A patch of exposed beta sheet poses a mixed chemical problem. Its greasy side chains need covering, its long basic ones need water or a polar partner, and any free backbone groups accept hydrogen bonds only at the right distance and angle. The site here is such a patch on HicA, the toxin of a bacterial toxin-antitoxin pair, and the binder is a nanobody.

Target sequence: MKRKELLRHLRQHGCRQLREGGNHTVFFNPSNFKTSTVPRHNEIEDFLANKICKDLGIPLVKKR

Starting nanobody: EVQLVESGGGLVQAGGSLRLFCAASGFTVSTYLMAWLRQAPGKRREWVATILSDGRTNYADSVKDRFTISRDNAKNTVSLQMNSLKPEDTAIYFCARARYANHEPPGNLFDYWGQGTQVTVSS

This is the structural model for those sequences.
């Protein structure tokens, strides 16, 4: 999926960018204090996007 | 031993100001993300503000423009300046230290916090 779509989904569920790194962006969920990292590539594998959502405790973007 | 001790809490009238302090020992505050959390009676702990190791700050929407997080590296302390206080700011306030996620797996952001300091805002 597109990175921009994933970031929009994270923000829609209350996650906030914590810091930007050279290869990844750290996101934080204020509701549960969980973190995850998002690669800076334009395309994110669906498995990784769903892993990121699981890490943050938010609904998955893809059911498969 | 990592320790965080909060102080400066008390009773204040609505519209007033209060400054909280967090004394850290066992680590250097400037190398960690530091935060203030709060917990009102019957509610879960809520994030208030963060200060990153590079000095950048972030705030919860409910406190933005009223609260300021800062640190004093020489004293190894973190502070929270709270202005224009409201009754809904009444809570126990906790200073927290984050785990660095540089080489850590995803997980809980915070690994230590203190016992808290009570802030009560009367109307």
């Amino acid at each position: 999926m597109k990175r921009k779509e994933l970031l929009r989904h994270l923000r829609q569920h209350g996650c906030r960018q914590l810091r930007e790194g050279g290869n990844h962006t750290v996101f934080f969920n204020p509701s549960n204090f969980k973190t995850s990292t998002v690669p800076r590539h334009n395309e994110i594998e669906d498995f990784l996007a769903n892993k990121i959502c699981k890490d943050l405790g938010i609904p998955l973007v893809k059911k498969r | 031993e990592v320790q965080l001790v909060e102080s400066g809490g008390g009773l204040v009238q609505a519209g007033g100001s209060l400054r909280l302090f967090c004394a850290a020992s066992g680590f250097t505050v400037s190398t960690y993300l530091m935060a203030w959390l709060r917990q009102a009676p019957g509610k879960r702990r809520e994030w208030v503000a963060t200060i990153l190791s590079d000095g950048r700050t972030n705030y919860a929407d409910s406190v933005k423009d009223r609260f300021t997080i800062s640190r004093d590296n020489a004293k190894n302390t973190v502070s929270l300046q709270m202005n224009s206080l409201k009754p809904e700011d009444t809570a126990i306030y906790f200073c927290a230290r984050a785990r660095y996620a540089n080489h850590e797996p995803p997980g809980n952001l915070f690994d230590y916090w203190g016992q808290g300091t009570q802030v009560t805002v009367s109307s």

Every structure and every change in binding below comes from a computer prediction, and none has been measured at the bench. Residues are numbered sequentially along each chain, with no antibody numbering scheme. Each round edits the incumbent, the best nanobody so far.

At the start, the binder's framework residue W47 rests against target R16, F28 and P30, while binder D61 forms a salt bridge with that arginine. The binder's long third loop, CDR3, runs along the target strand from F33 to T35.

Round 1 tries A101D+G107E in CDR3. A101 has no lasting contact with the target, while G107 hydrogen-bonds through its backbone to target T35. The pair is predicted to weaken binding, and the starting design stays. The variant has no reliable docking position, so its contacts cannot be read. A glutamate may fit poorly where the backbones come so close, though either edit could be responsible.

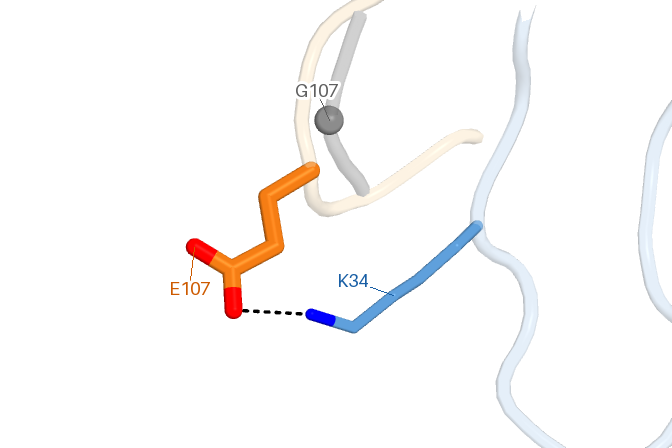
G107E near target K34, with the old side chain in gray, the new one in orange and the target in blue. In every panel, a dashed line is a polar contact in that particular model; the text counts only contacts that most of the models share.

Round 2 makes the single edit N108I, replacing a CDR3 asparagine that lies against target K34 and hydrogen-bonds to it. The modelled interface deteriorates, and the edit is dropped. No dependable pose emerges. Isoleucine both removes a polar group and adds a branch next to the backbone, and this round alone cannot separate those effects.

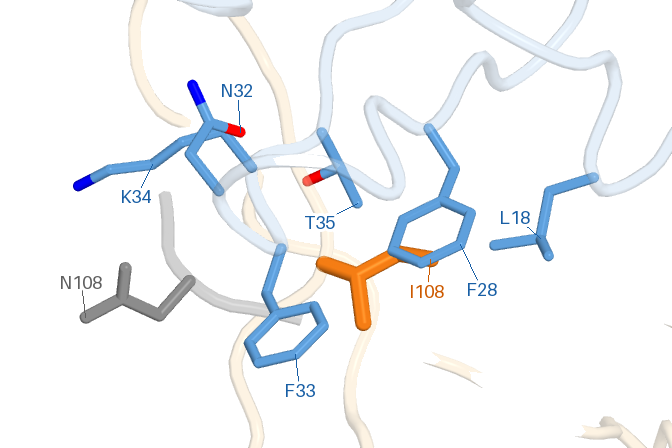
N108I, overlaid on the earlier design's pose, with target F33, K34 and T35.

Round 3 combines L52I+L109E. L52, in CDR2, only grazes target L18 and R19. L109, in CDR3, nestles among target L18, F28 and T35 and shares a backbone hydrogen bond with target F33. This variant is predicted to bind worse and is set aside. Its placement is uncertain, but the cost of putting a charge into a largely hydrophobic spot is a plausible cause.

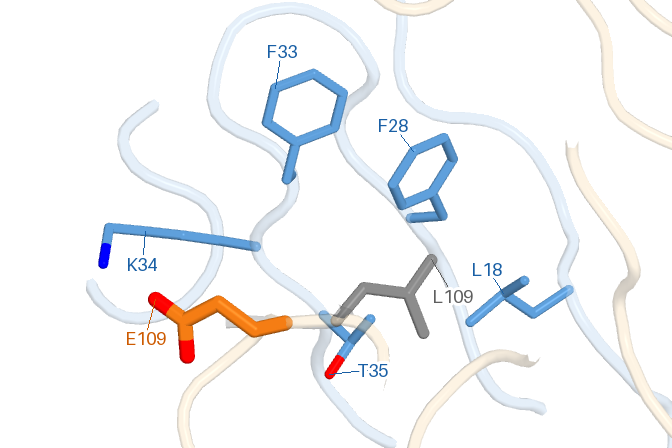
L109E among target L18, F28, F33 and T35.

Round 4 tests N58D in CDR2, where the asparagine just brushes target Q17. The edit is expected to enhance affinity, and it joins the incumbent. D58 forms a salt bridge with target R16, already a partner of binder D61. Aspartate is nearly the same shape as asparagine, so the gain most likely comes from its charge.

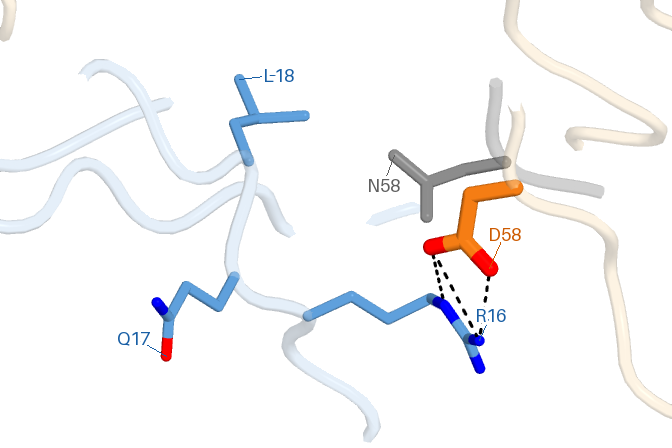
N58D beside target R16, Q17 and L18.

Round 5 brings R56N+Y100G. R56, in CDR2, skims target R19, and Y100, in CDR3, has no consistent partner. Predicted binding is essentially unchanged, so the incumbent stands. Neither new residue keeps a contact with HicA, which suggests that these side chains contribute little to the interface.

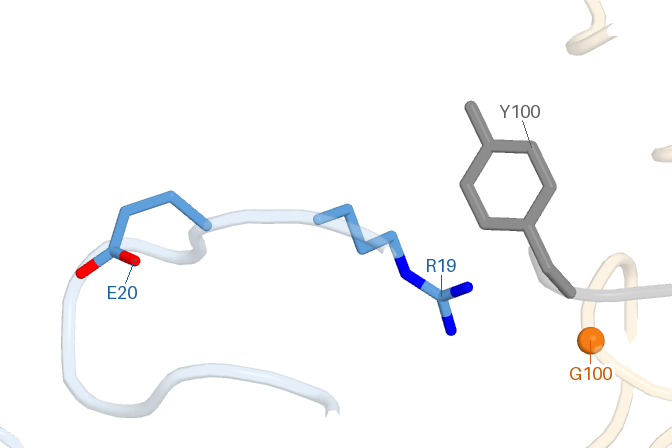
Y100G with target R19 and E20.

Round 6 applies D58N+P105I+N108I. D58 pairs with target R16, the CDR3 proline P105 sits against target V26, T35 and S36, and N108 bonds to target K34. The combination is predicted to weaken binding sharply and is discarded. It yields no trustworthy pose. Undoing the helpful aspartate while repeating the unfavorable isoleucine at 108 could explain the loss, leaving the effect of P105I unknown.

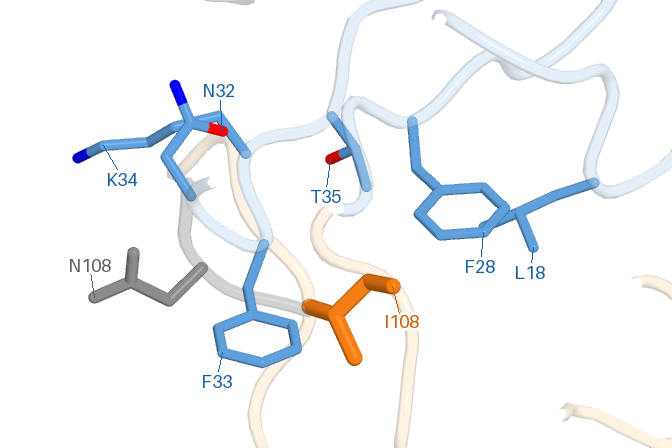
N108I near target N32, F33, K34 and T35.

Round 7 tries D58G+Y59V+L109F. D58 holds target R16 by charge, its CDR2 neighbor Y59 bonds to the same residue through its backbone, and L109 fills the space by target L18, F28 and T35. The modelled interface deteriorates badly, and the incumbent holds. The variant cannot be placed with confidence. Glycine cannot make the salt bridge, and phenylalanine may be too large at 109, but the blame cannot be divided.

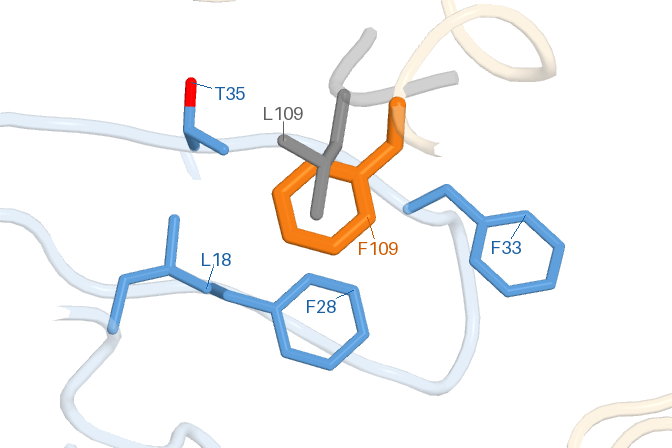
L109F with target L18, F28, F33 and T35.

Round 8 edits CDR3 with E104D+P105Y+D111G. Neither E104 nor D111 has a steady contact, while P105 lies on target V26, T35 and S36. The result is predicted to bind more tightly, and all three edits carry forward. D104 lightly touches target H24, V26 and T37, Y105 makes a backbone hydrogen bond to target T35, and G111 remains without a partner. The unedited binder residue H103 also settles onto target L18. Removing a proline and adding a glycine may let the loop seat itself differently, although no single edit can claim the gain.

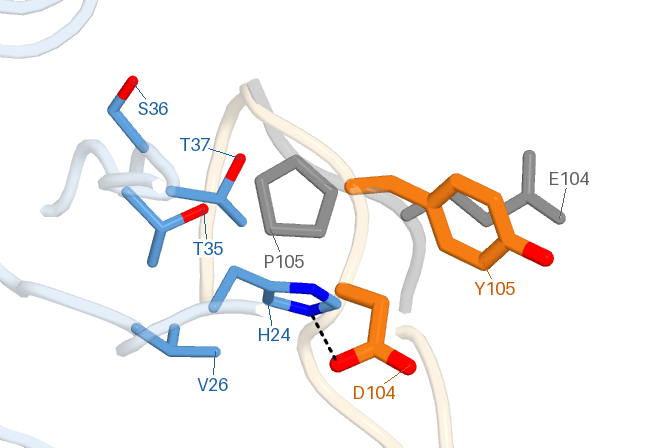
P105Y and E104D with target H24, V26, T35, S36 and T37.

Round 9 makes L52N, at a leucine in marginal contact with target L18. Expected affinity stays about level, and the incumbent keeps its leucine. N52 does hydrogen-bond to the backbone of target L18. A polar group must give up water to make such a bond, so the exchange may simply break even.

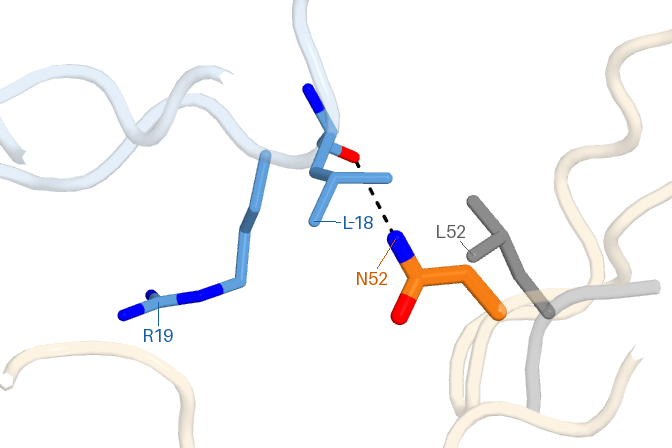
L52N beside target L18 and R19.

Round 10 combines Y59W+D104R+G107L. Y59 and G107 bond through their backbones to target R16 and T35 respectively, and D104 grazes target H24, V26 and T37. The set is expected to reduce affinity and is not kept. W59 retains its backbone bond, R104 finds no stable partner, and L107 leans on target K34 and D55 while still pairing with the T35 backbone. The whole pose shifts: binder Y105 moves onto target L18 and V26, binder H103 leaves L18, and binder P106 trades target D55 for a backbone bond to T35. The loop may be rearranging to make room for the leucine, and the added contacts bring no net benefit.

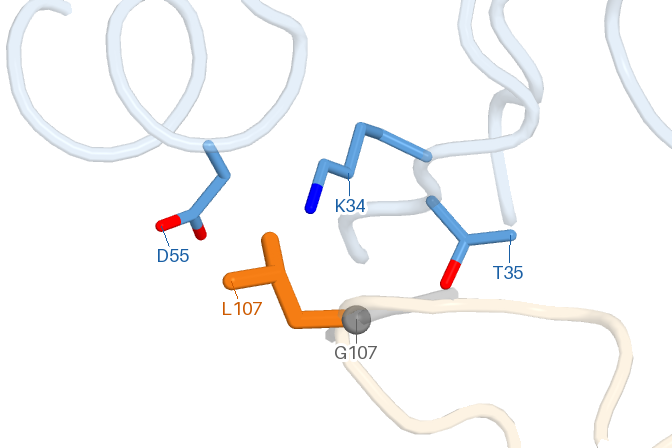
G107L with target K34, T35 and D55.

Round 11 tests D58N+A101D+L109M. D58 is paired with target R16, A101 is free of steady contacts, and L109 touches target L18, F28 and T35. This design is predicted to bind far more weakly, so the incumbent remains. N58 merely brushes target Q17 and L18, D101 engages nothing, and M109 keeps the leucine's other contacts but loses target L18. On target F33, binder W113 takes over from binder R45. The missing salt bridge probably matters, perhaps compounded by looser packing at 109.

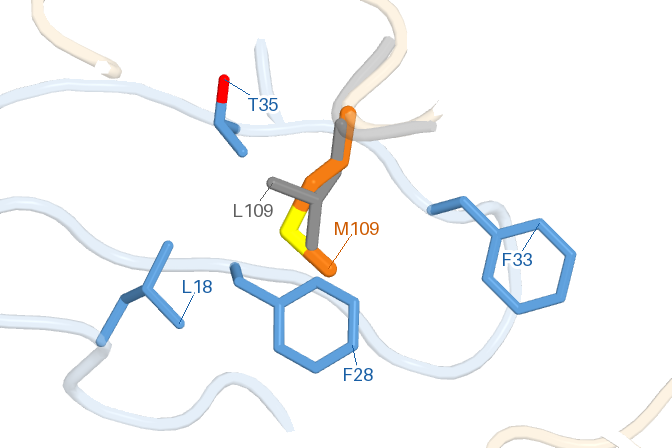
L109M among target L18, F28, F33 and T35.

Round 12 tries D104S alone, replacing the aspartate that skims target H24, V26 and T37. The modelled interface is about as good as before, and D104 stays. Serine keeps only a faint touch on target T37. In this design, the negative charge at 104 appears dispensable.

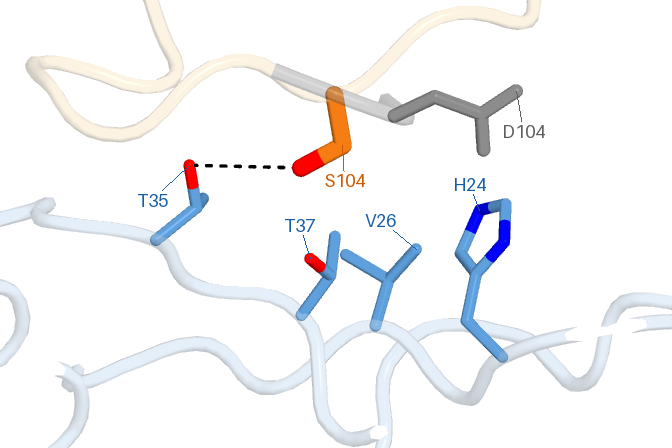
D104S near target H24, V26, T35 and T37.

Round 13 pairs Y59M+F110W. Y59 has its backbone bond to target R16, and F110, in CDR3, rests against target F28 and F33. The edits are predicted to weaken binding greatly, and both are dropped. M59 loses the hydrogen bond and hardly reaches target R16. W110 still meets the same aromatic rings, and binder H103 gains contact with target V26. The lost bond or an awkward fit of the larger ring could be the cause, but the contacts do not clearly explain so large a fall.

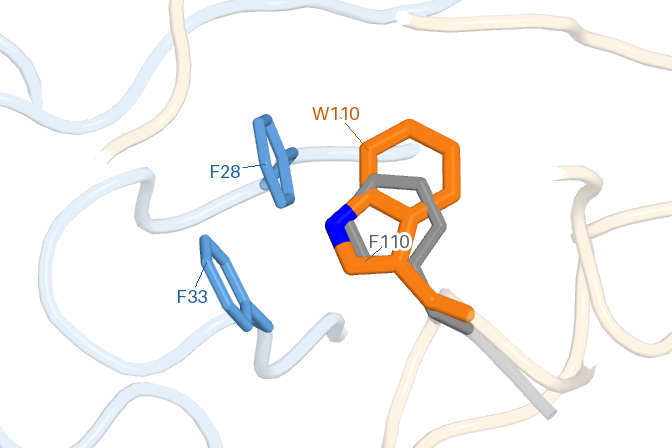
F110W against target F28 and F33.

Round 14 applies D58N+Y105K+N108A. The old residues supply the salt bridge to target R16, a backbone bond to target T35 and a hydrogen bond to target K34, in that order. The variant is predicted to bind worse and is passed over. K105 preserves the backbone bond, but N58 only grazes target Q17 and L18, and A108 scarcely meets target F33 and K34. Given round 4, losing the charge at 58 is a likely contributor.

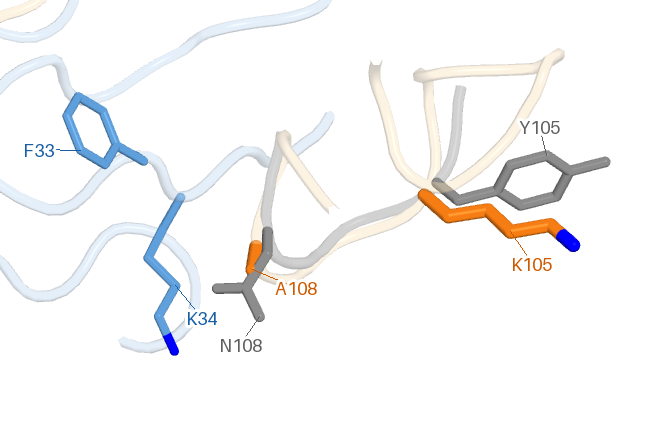
N108A and Y105K with target F33 and K34.

Round 15 isolates N108A, again removing the asparagine that lies along target K34. Predicted affinity hardly moves, and the incumbent retains N108. Alanine makes only glancing contact with target F33 and K34, so the hydrogen bond seems to be worth little. That points to the other edits in round 14, and suggests that the trouble with isoleucine in round 2 is its branched bulk.

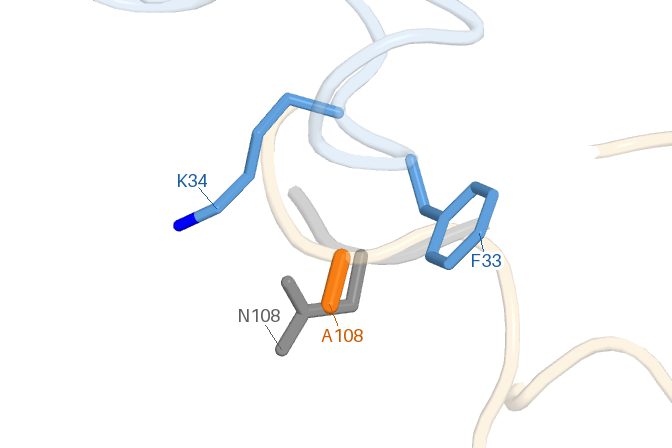
N108A beside target F33 and K34.

Round 16 makes G107W, at the glycine whose backbone pairs with target T35. The edit is expected to reduce affinity, so glycine stays. W107 keeps the same hydrogen bonds, and the contacts therefore do not explain the loss. Glycine can adopt backbone angles and tight spacings that are costly for other residues, which would fit the results for the variants carrying glutamate and leucine here too.

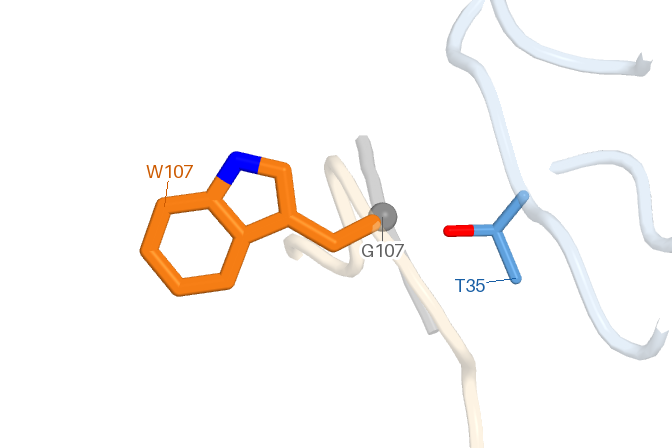
G107W next to target T35.

Round 17 combines Y59L+H103I. Y59 bonds through its backbone to target R16, and H103, in CDR3, lies on target L18. The modelled interface improves, and this variant becomes the incumbent. L59 keeps the backbone bond, I103 presses against target R19 as well as L18, and binder P106 lets go of target D55. Isoleucine may suit the nonpolar surface of a leucine and an arginine's stem, though Y59L could equally contribute.

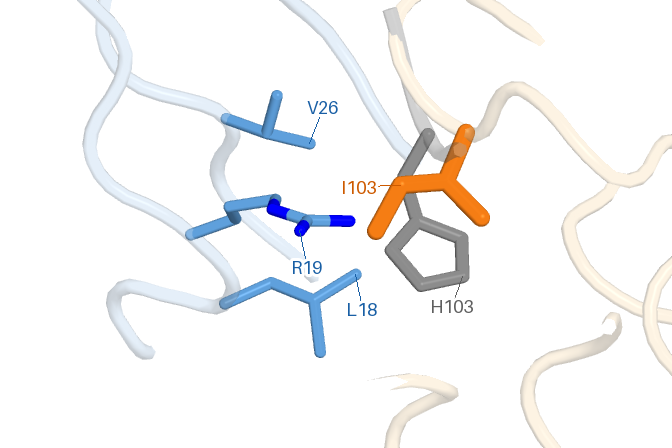
H103I with target L18, R19 and V26.

Round 18 tries L59A+G107E, at residues whose backbones bond to target R16 and T35 respectively. The variant is predicted to bind much more weakly, and neither edit is kept. Those backbone bonds survive, while binder N108 loses its hold on target K34. Round 15 suggests that this loss alone is too small to explain the result. Strain from replacing the glycine, the smaller side chain at 59, or both may be at work.

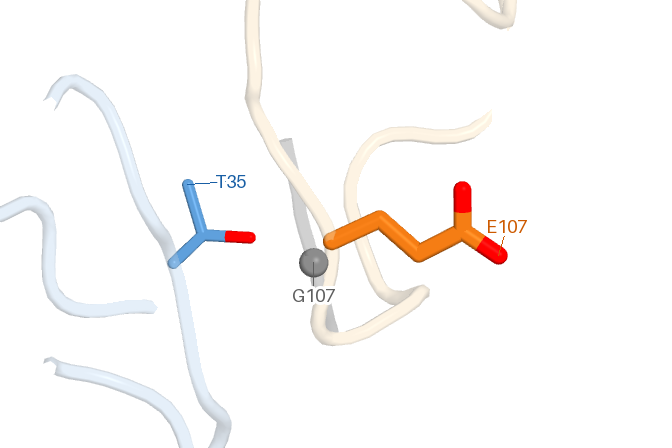
G107E next to target T35.

The best design overall is the incumbent from round 17, carrying N58D+Y59L+H103I+E104D+P105Y+D111G. It is predicted to bind far better than the start, and its interface is modelled with confidence. In this complex, binder D104 lies against target H24 and hydrogen-bonds to it, and binder P106 rests on target S36.

Its sequence: EVQLVESGGGLVQAGGSLRLFCAASGFTVSTYLMAWLRQAPGKRREWVATILSDGRTDLADSVKDRFTISRDNAKNTVSLQMNSLKPEDTAIYFCARARYANIDYPGNLFGYWGQGTQVTVSS

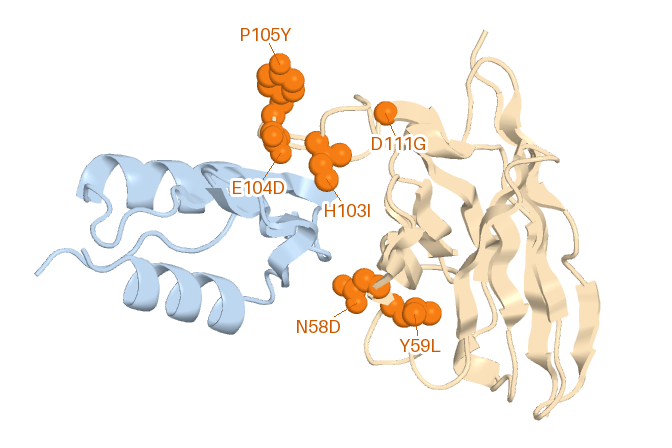
The whole final complex, with the target in pale blue, the binder in pale orange and the side chains that differ from the start as orange spheres.

Against this face of HicA, the predictions favor negative charge beside target R16. Binder D58 and D61 supply it, and D58 is the one gain traced to a single edit. They also favor hydrophobic cover for target L18, F28 and F33, provided largely by binder L33, L37, W47, I103, L109 and F110. Leucine at 109 and phenylalanine at 110 are the safest choices, since every variant that changes them fares worse, although always alongside other edits.

Along the target strand from F33 to T35, the favored binder makes backbone hydrogen bonds from positions 105, 107 and 109, with glycine at 107. Position 59 also bonds through its backbone, to target R16, and tyrosine or leucine serves there. Binder positions 52, 56, 100 and 104 look more forgiving, and 108 accepts asparagine or alanine. The predictions argue against removing the acid at 58, adding a bulky side chain at 107 or putting isoleucine at 108, and, less certainly, against a charge at 109 or larger rings at 109 and 110.